# Recognition of ribosomal protein L14e by an antibody Fv

A proline in an exposed loop, flanked by a leucine and an asparagine, was the landmark of this site on the archaeal 50S ribosomal protein L14e. Beside it lay a short strand and an acidic helix ending in a glycine and a phenylalanine. The binder was an antibody Fv. All structures and changes in binding described here came from computation, and none was measured.

Target sequence: MFKPGLICRKTAGQEKGRVCIVLDVKDNLATIDGYVRKRKCNIGHLEPLASVELPNGASHEDILVLLEASGFKNGGIDKKKKAMKERWKKKSKAR

Starting design: VH: DVQLQESGPSLVKPSQTLSLTCSVTGDSIRIGFVSWIRKFPGNRLEYMGYVNIFGQTDYNPSLKSRISITRDTSKNQYYLDLNSVTTEDTATYYCANMVKFYWGQGTLVTVSA VL: DIVLTQSPATLSVTPGNSVSLSCRASQSIRFLSHWYQQKSHESPRLLIKFSDQTHSGIPSRFSGSGSGTDFTLSINSVETEDFGMYFCQQLSSSPHTFGGGTKLEIK

In silico complex, binder last:
């Protein structure tokens, strides 16, 4: 089930809720990248969402573009909620 | 193994709504989203839009006022509605997944009075 | 919108000869270029993904190259089964546009 090209959501830690792609799997550890720091992560902390074909030698930026092209814009975060939060921040600064 | 199949009317009158269904069978829902693409007479392909697993949509701006893409996860079906069609909407319509590269067989829709 | 310009529009070739098909993007699409073959009455068939990776089951005579804005599909020793339409596509940004196509036909 866990294999390269699996798109997941993190279920634990500081990056909980963020979307990532599995780049490699060895035993119970997956190398992940995406809206998370590239790192090894226990597969028990990953919720599978979808599968995609992976490019060879993709950079972090390339992985983010692939996630957007795969329908995971903004890591699955609600754009309206994010825009409202940023608008509030700008309003606070102007004071 | 995943299969996609388009279905719907083959003839639609101008000003009506074109409605198509994409049925997905086999290894259900590892595809994350379904896109609609059409091929015009003269072999031009046009990306129309998609709906993803969160129900979010992305539409070609050229169609944004007329297009609706929806899904029914209980039936594993995806739907295309294109409003106010003209003869220029005559095309073969495909549903596809552009990142796992599954394509339906396509369905020809003719818009004619 | 990112415009993909394919050239030539039509390419006549004798079987056994090699050809190259061009796809040029109006802005960088990095490696996010795919190539499809489409024969009459069939769905598009993926040949090359991510500009230079041959898809599983595709004959080795097909190859892709390029990055950024200029991409090439090469067919070494064209066979009669290769005649048809060829399209490039970009997935770098929405809308995920296609090129206008190149028709490969027997000379």
């Amino acid at each position: 089930m866990f294999k390269p090209g699996l798109i997941c959501r993190k279920t634990a830690g500081q990056e909980k809720g963020r979307v990532c792609i599995v780049l490699d799997v060895k035993d119970n550890l997956a190398t992940i990248d995406g809206y998370v720091r590239k790192r090894k992560c226990n597969i028990g902390h990953l919720e599978p969402l979808a599968s995609v074909e992976l490019p060879n030698g993709a950079s972090h930026e390339d992985i983010l573009v692939l996630l957007e092209a795969s329908g995971f814009k903004n890591g699955g975060i609600d754009k309206k909620k994010k825009a409202m939060k940023e608008r509030w921040k700008k309003k606070s600064k102007a004071r | 193994d995943v299969q996609l199949q388009e279905s719907g009317p083959s003839l639609v009158k101008p000003s009506q709504t074109l409605s198509l269904t994409c049925s997905v069978t086999g290894d259900s829902i590892r595809i994350g989203f379904v896109s609609w693409i059409r091929k015009f007479p003269g072999n031009r392909l046009e990306y129309m839009g998609y709906v993803n697993i969160f129900g979010q949509t992305d539409y070609n701006p050229s169609l944004k006022s007329r297009i609706s893409i929806t899904r029914d996860t209980s039936k594993n079906q995806y739907y295309l509605d294109l409003n106010s069609v003209t003869t220029e909407d005559t095309a073969t319509y495909y549903c596809a997944n552009m990142v796992k590269f599954y394509w339906g067989q396509g369905t020809l829709v003719t818009v004619s009075a | 919108d990112i415009v993909l310009t394919q050239s030539p529009a039509t390419l006549s070739v004798t079987p056994g000869n090699s050809v190259s098909l061009s796809c040029r993007a109006s802005q960088s699409i990095r490696f996010l270029s795919h190539w499809y073959q489409q024969k009459s009455h069939e769905s598009p068939r993926l040949l090359i993904k991510f500009s230079d990776q041959t898809h599983s089951g595709i004959p080795s005579r097909f190859s892709g190259s390029g990055s950024g804005t200029d991409f090439t599909l090469s067919i070494n020793s064209v066979e009669t089964e290769d005649f048809g339409m060829y399209f490039c596509q970009q997935l770098s940004s929405s809308p995920h546009t296609f090129g206008g196509g190149t028709k490969l036909e027997i000379k």

Residues are numbered sequentially along each chain, without an antibody numbering scheme. Binder residues are marked heavy or light, and all others belong to the target. Each variant was built from, and compared with, the best design so far, called the incumbent.

## 1. Heavy 50 and 52, light 30

The first variant changed heavy tyrosine 50 to lysine, heavy asparagine 52 to tyrosine and light arginine 30 to tyrosine, and it ranked worse than the starting design. In CDR-H2, heavy Tyr50 had rested on Gly71 while heavy Asn52 hydrogen-bonded to that glycine's backbone. Light Arg30 had formed a salt bridge with Asp62. The variant could not be placed reliably on the target, leaving the role of each replacement unknown.

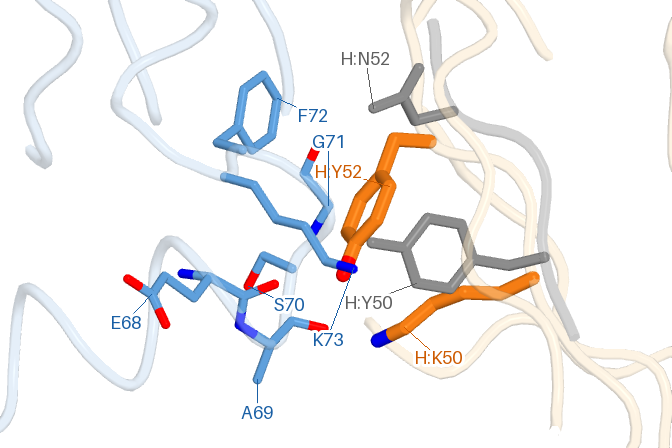
Heavy asparagine 52 to tyrosine and tyrosine 50 to lysine near Gly71, laid onto the earlier pose, with old side chains gray, new ones orange and target residues blue. Dashes in these pictures mark polar contacts in a single prediction; some don't hold up in repeat predictions, and the text doesn't count them.

## 2. Heavy 58, light 31 and 32

With heavy aspartate 58 to asparagine, light phenylalanine 31 to tyrosine and light leucine 32 to valine, predicted binding was far weaker. Heavy Asp58 had paired with Lys73, while in CDR-L1 light Phe31 had covered Pro55 and Asp62 and light Leu32 had met Val65. Removing a charge and shortening a hydrophobic side chain could both have mattered, but no dependable pose emerged.

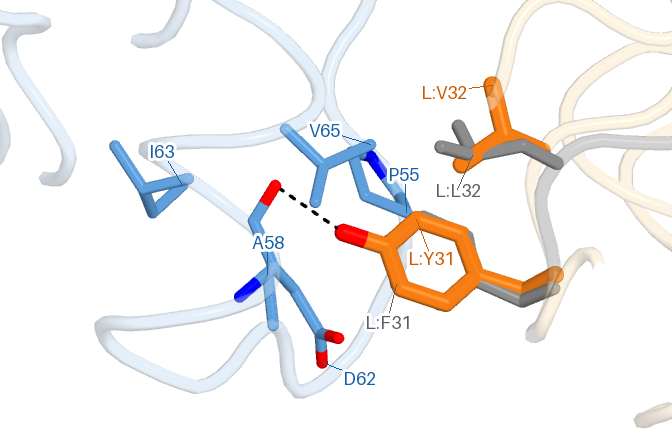
Light phenylalanine 31 to tyrosine and leucine 32 to valine, with Pro55, Asp62 and Val65.

## 3. Heavy 58, light 30 and 32

Heavy aspartate 58 to arginine, light arginine 30 to lysine and light leucine 32 to isoleucine together scored far below the incumbent. The light replacements preserved charge near Asp62 and hydrophobicity near Val65, whereas the heavy one turned the partner of Lys73 positive. Repulsion was plausible, although the uncertain pose could not confirm it.

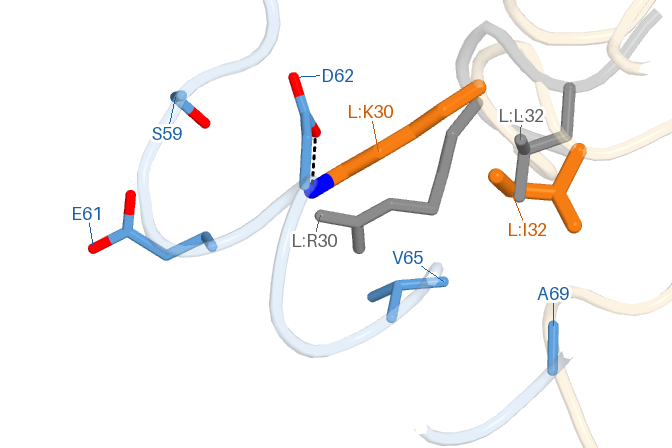
Light arginine 30 to lysine and leucine 32 to isoleucine, with Asp62 and Val65.

## 4. Heavy 33

Heavy phenylalanine 33 to isoleucine was predicted to stabilize the complex greatly. Both side chains lay against Ser70, at the end of the target helix. Elsewhere, light Gln53 gained a hydrogen bond to the backbone of Asn56, and light Phe50 lost touch with Leu66. The smaller CDR-H1 residue may have let the Fv seat more comfortably, though the contacts hardly explained so large a gain. This variant became the incumbent.

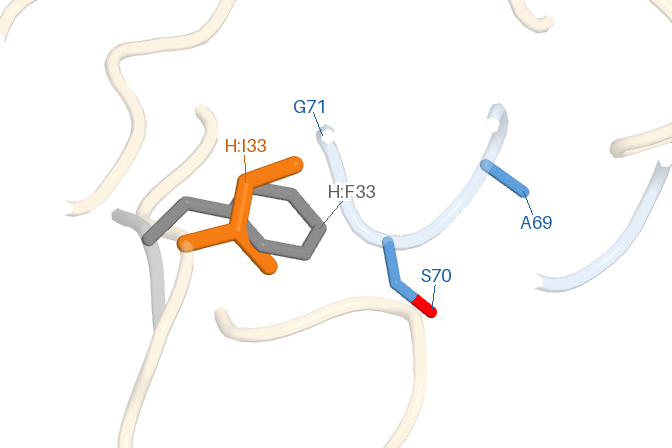
Heavy phenylalanine 33 to isoleucine, with Ala69, Ser70 and Gly71.

## 5. Heavy 32 and 52, light 50

The combination of heavy glycine 32 to glutamate, heavy asparagine 52 to phenylalanine and light phenylalanine 50 to leucine ranked far worse. Heavy Gly32 had only grazed Ala50 and Ser70, and light Phe50, in CDR-L2, had spanned the target's Glu53, Leu54 and Pro55. A phenylalanine side chain could not supply heavy Asn52's hydrogen bond to Gly71, but with the pose unresolved, no single cause could be assigned.

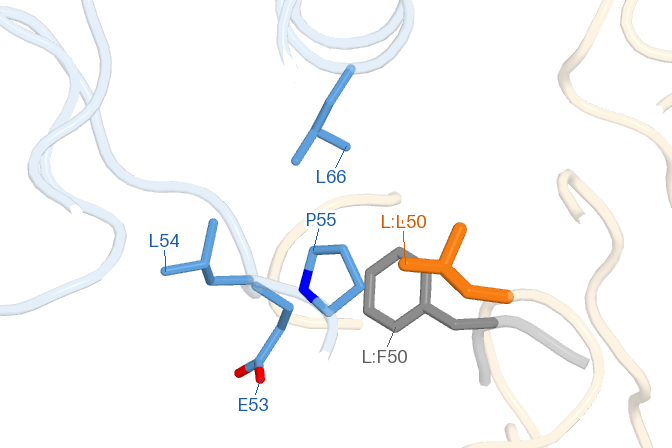
Light phenylalanine 50 to leucine, laid onto the earlier pose, with the target's Glu53, Leu54, Pro55 and Leu66.

## 6. Heavy 54, light 32 and 50

Replacements of heavy phenylalanine 54 to glutamine, light leucine 32 to tyrosine and light phenylalanine 50 to serine were predicted to destabilize the complex severely. The original side chains had contacted Phe72, Val65 and the Pro55 loop, respectively. Losing two aromatic rings probably removed useful nonpolar surface, though the model found no trustworthy arrangement to inspect.

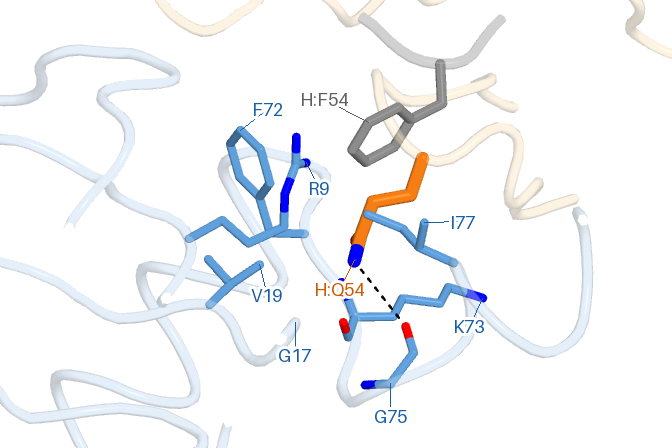
Heavy phenylalanine 54 to glutamine, with Arg9, Phe72 and Lys73.

## 7. Light 53

Light glutamine 53 to glutamate made predicted binding far weaker. The glutamine had nestled against Asn56 and hydrogen-bonded to both its side chain and its backbone, and the glutamate kept only the backbone bond. Backbone pairings of heavy Arg30 with Ser51 and heavy Val99 with the target's Glu53 also disappeared. New contacts with Leu66 and Ala69 apparently did not compensate, so the cost may have reflected this wider rearrangement.

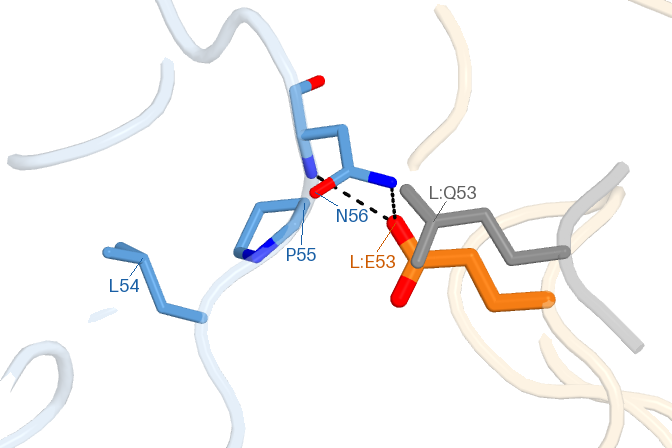
Light glutamine 53 to glutamate, with Leu54, Pro55 and Asn56.

## 8. Heavy 32

On its own, heavy glycine 32 to glutamine scored far below the incumbent. The new side chain reached Ala50 and Phe72 and hydrogen-bonded to the backbone of Ser51, but heavy Arg30 lost its own backbone bond to that serine. Added contact was thus no guarantee of improvement. Glycine may have provided clearance, or a loop shape that larger residues adopt poorly.

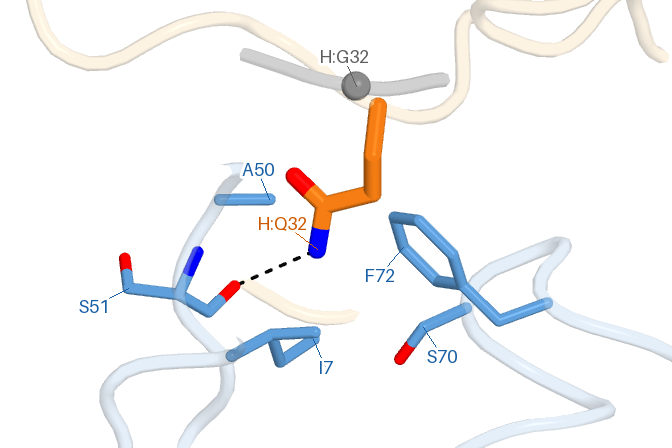
Heavy glycine 32 to glutamine, with Ala50, Ser51 and Phe72, and the old binder laid onto the new pose.

## 9. Light 31

Predicted binding was stronger after light phenylalanine 31 to arginine. The ring had simply leaned on Pro55 and Asp62. Arginine kept the proline contact, formed a salt bridge with Asp62 and hydrogen-bonded to the backbone of Asn56 and Gly57. Light Arg30 also paired with Glu61, and light Phe50 regained Leu66. A long aliphatic stem with a positive tip seemed well matched to a proline beside an acid. The replacement was carried forward.

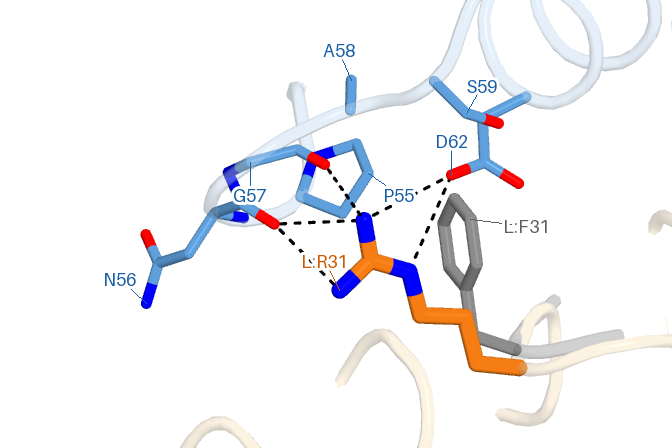
Light phenylalanine 31 to arginine, with Pro55, Asn56, Gly57 and Asp62.

## 10. Heavy 30 and 56, light 30

A variant carrying heavy arginine 30 to tyrosine, heavy glutamine 56 to alanine and light arginine 30 to leucine ranked about level with the incumbent. The tyrosine kept a contact with Leu6 and added Ala50, while the alanine gave up only glancing contacts. The leucine still touched Glu61 but lost the salt bridges to Glu61 and Asp62 and a hydrogen bond to Ser59. Either those bonds were worth little or the changes offset each other. None was kept.

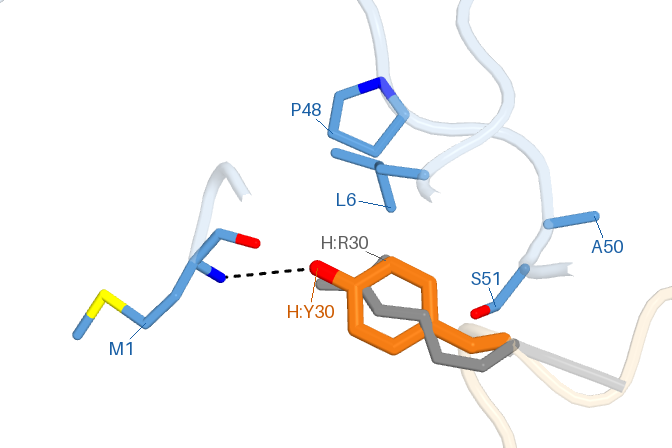
Heavy arginine 30 to tyrosine, with Leu6, Pro48 and Ala50.

## 11. Light 96

Light histidine 96 to arginine, in CDR-L3, was predicted to destabilize the complex markedly. Neither residue did more than brush Ala69, yet the pose shifted. In CDR-H3, heavy Val99 lost Ala69 and its backbone bond to the target's Glu53, and heavy Lys100 lost Val52. The long, charged side chain presumably disturbed the way neighboring loops met the target.

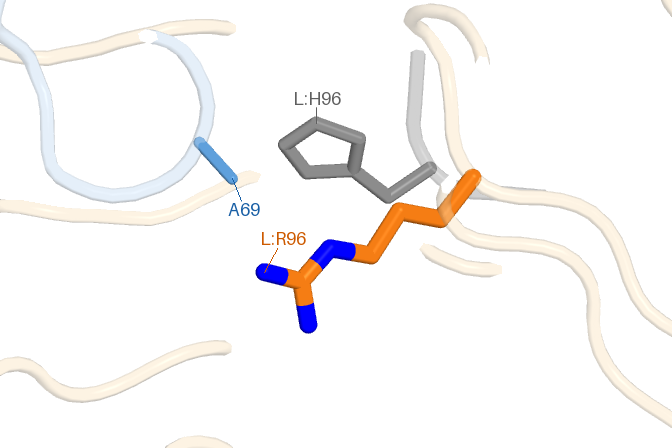
Light histidine 96 to arginine, with Ala69.

## 12. Heavy 54, light 32 and 94

Heavy phenylalanine 54 to glutamate, light leucine 32 to phenylalanine and light serine 94 to alanine jointly scored above the incumbent. The glutamate stayed against Phe72 and added a salt bridge to Arg9. The phenylalanine extended the leucine's Val65 contact along the helix to Asp62 and Leu66. Light 94 made no lasting contact in either form.

Heavy Asn52 also gained a backbone partner in Ser70, while heavy Lys100 lost a salt bridge to the target's Glu53. Charge pairing and broader helix coverage were both plausible benefits, but their shares could not be separated. All three replacements entered the incumbent.

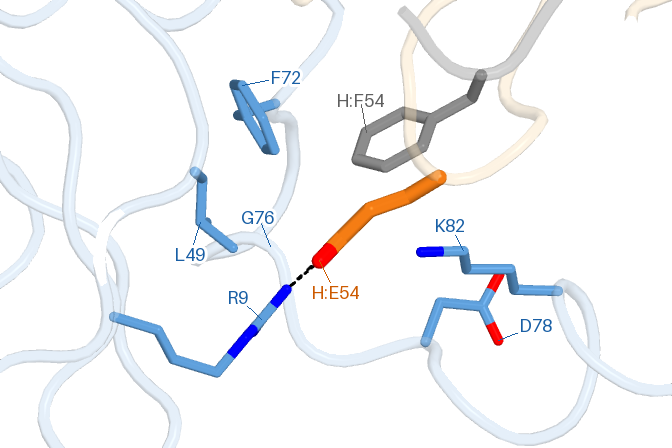
Heavy phenylalanine 54 to glutamate, with Arg9, Leu49 and Phe72.

## 13. Light 50

Light phenylalanine 50 to tyrosine left predicted binding essentially unchanged. The ring remained against the target's Glu53, Pro55 and Leu66, lost Leu54 and gained a hydrogen bond to the Glu53 backbone. The exchange appeared even, and phenylalanine was retained.

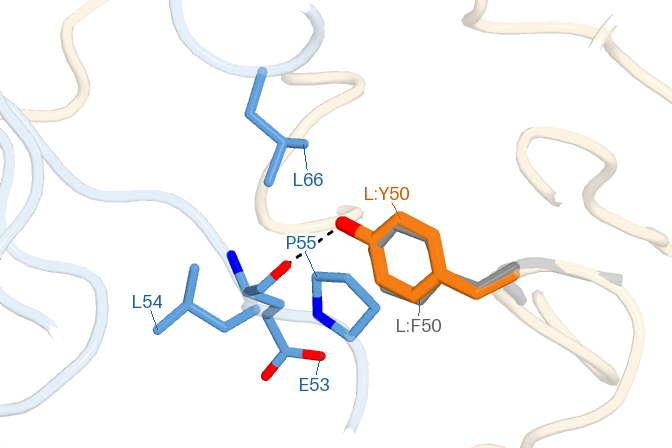
Light phenylalanine 50 to tyrosine, with the target's Glu53, Leu54, Pro55 and Leu66.

## 14. Light 92

The variant with light serine 92 to aspartate scored on a par with the incumbent and was not adopted. Both residues merely skimmed Val65. Light Arg30 lost its bonds to Ser59 and Asp62, again suggesting that they contributed modestly.

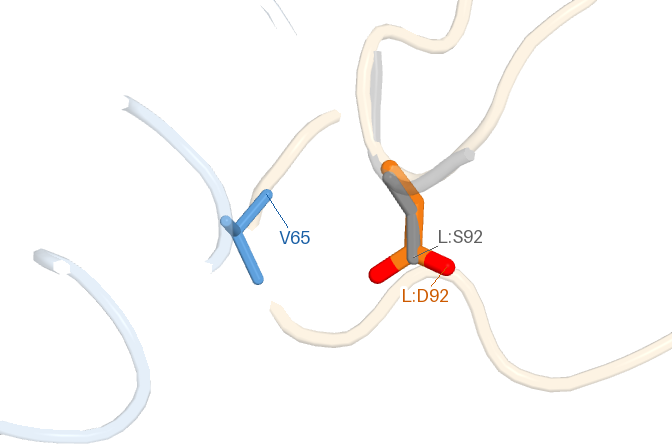
Light serine 92 to aspartate, with Val65.

## 15. Heavy 57, light 50 and 53

Heavy threonine 57 to asparagine, light phenylalanine 50 to leucine and light glutamine 53 to asparagine ranked far worse as a group. Heavy 57 stayed peripheral. Light Leu50 held only Pro55, and light Asn53 left Pro55 and Asn56 to hydrogen-bond with the target's Glu53. The pose moved, separating heavy Glu54 from Phe72 and breaking heavy Val99's backbone bond. The two smaller CDR-L2 residues probably gripped the loop less well, though neither was tested alone.

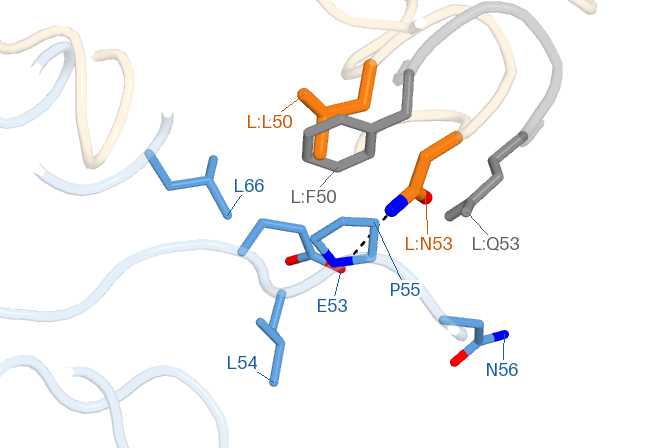
Light phenylalanine 50 to leucine and glutamine 53 to asparagine, with the target's Glu53, Pro55, Asn56 and Leu66.

## 16. Heavy 56

Heavy glutamine 56 to lysine made no clear difference to predicted binding. The glutamine had scarcely reached Gly71 and Phe72, whereas the lysine lay against Gly71 and Lys73. Extra contact may have been canceled by repulsion between the two lysines. The incumbent stood.

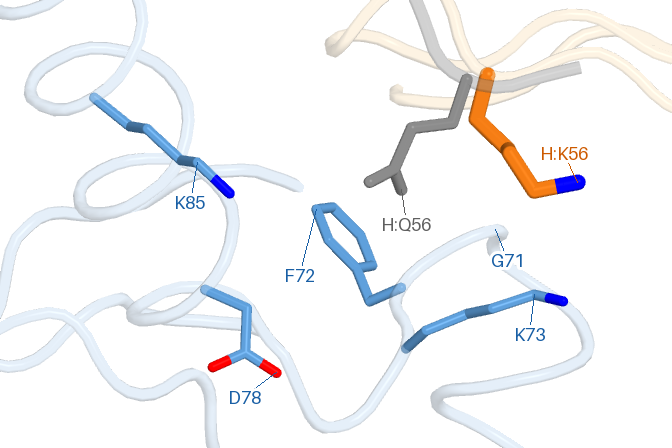
Heavy glutamine 56 to lysine, with Gly71, Phe72 and Lys73.

## 17. Heavy 30, light 53 and 91

With heavy arginine 30 to asparagine, light glutamine 53 to glutamate and light leucine 91 to serine, the design ranked about the same. Heavy 30 traded contacts with Pro48 and Ala50 for a hydrogen bond to Ser51, as heavy Ile29 settled against Pro48 through Ala50. Light 91 loosened its hold on Ala69. Unlike in variant 7, light Glu53 preserved the glutamine's contacts, here with Pro55 and Asn56, so its effect seemed to depend on context. These replacements were not kept.

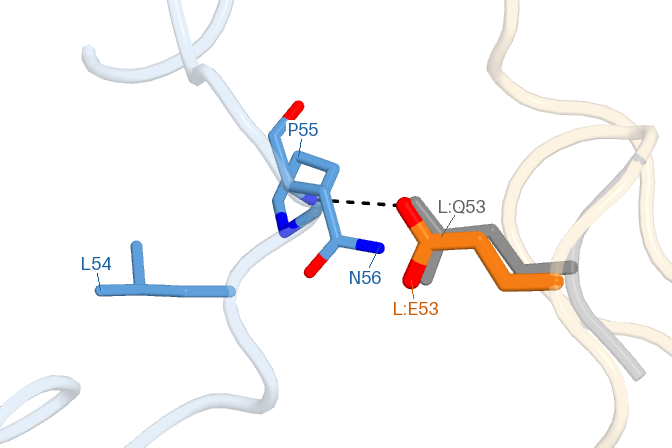
Light glutamine 53 to glutamate, with Leu54, Pro55 and Asn56.

## 18. Light 50

Light phenylalanine 50 to glutamate gave far weaker predicted binding. Only the Pro55 contact survived, and across the interface heavy Asn52 lost Ser70 and heavy Glu54 lost Phe72. A carboxylate was probably a poor substitute for a ring among leucines, especially near the target's own Glu53.

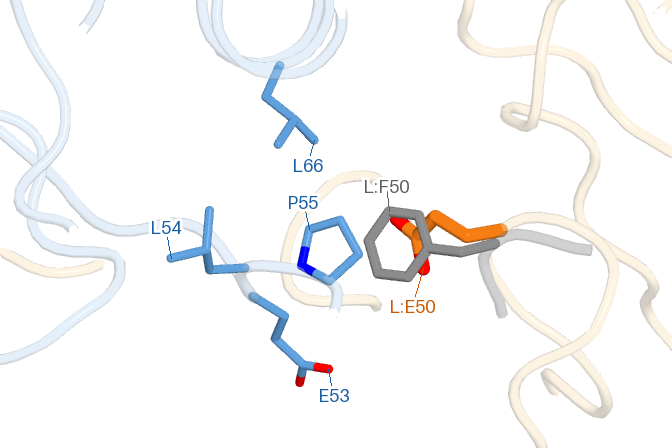
Light phenylalanine 50 to glutamate, with the target's Glu53, Leu54, Pro55 and Leu66.

## The resulting design

Variant 12 was the best overall and ranked far better than the start, with a confidently predicted interface. It carried heavy Ile33 and Glu54 and light Arg31, Phe32 and Ala94.

Final design: VH: DVQLQESGPSLVKPSQTLSLTCSVTGDSIRIGIVSWIRKFPGNRLEYMGYVNIEGQTDYNPSLKSRISITRDTSKNQYYLDLNSVTTEDTATYYCANMVKFYWGQGTLVTVSA VL: DIVLTQSPATLSVTPGNSVSLSCRASQSIRRFSHWYQQKSHESPRLLIKFSDQTHSGIPSRFSGSGSGTDFTLSINSVETEDFGMYFCQQLSSAPHTFGGGTKLEIK

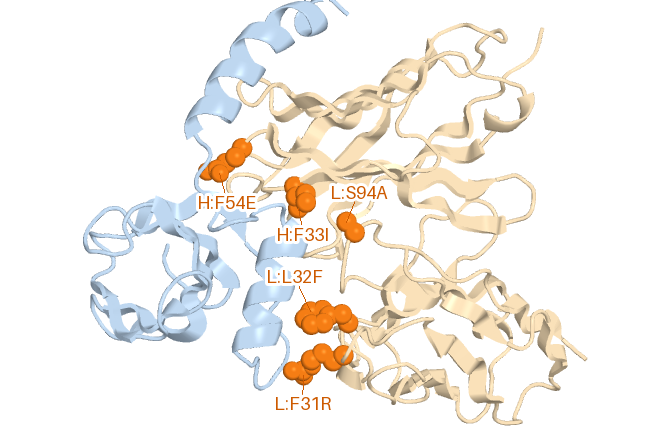
The final complex, with the target pale blue, the binder pale orange and side chains that differ from the start as orange spheres.

## What the predictions favored

At the Pro55 loop, the predictions favored an aromatic ring at light 50, reaching to Leu66, and arginine at light 31, linking the loop to Asp62. Glutamine was the safest choice at light 53, against Asn56. At the helix end, isoleucine at heavy 33 suited Ser70 better than phenylalanine did. Phenylalanine at light 32 over Val65 and glutamate at heavy 54 beside Arg9 were favored as part of a set.

Heavy Asn52 at Gly71 and the backbone bond from heavy Val99 to the target's Glu53 appeared worth preserving, though neither was tested in isolation. Heavy 30 and 56 and light 92 seemed tolerant. The changes to avoid were enlarging heavy Gly32, placing arginine at light 96 and giving up the ring at light 50.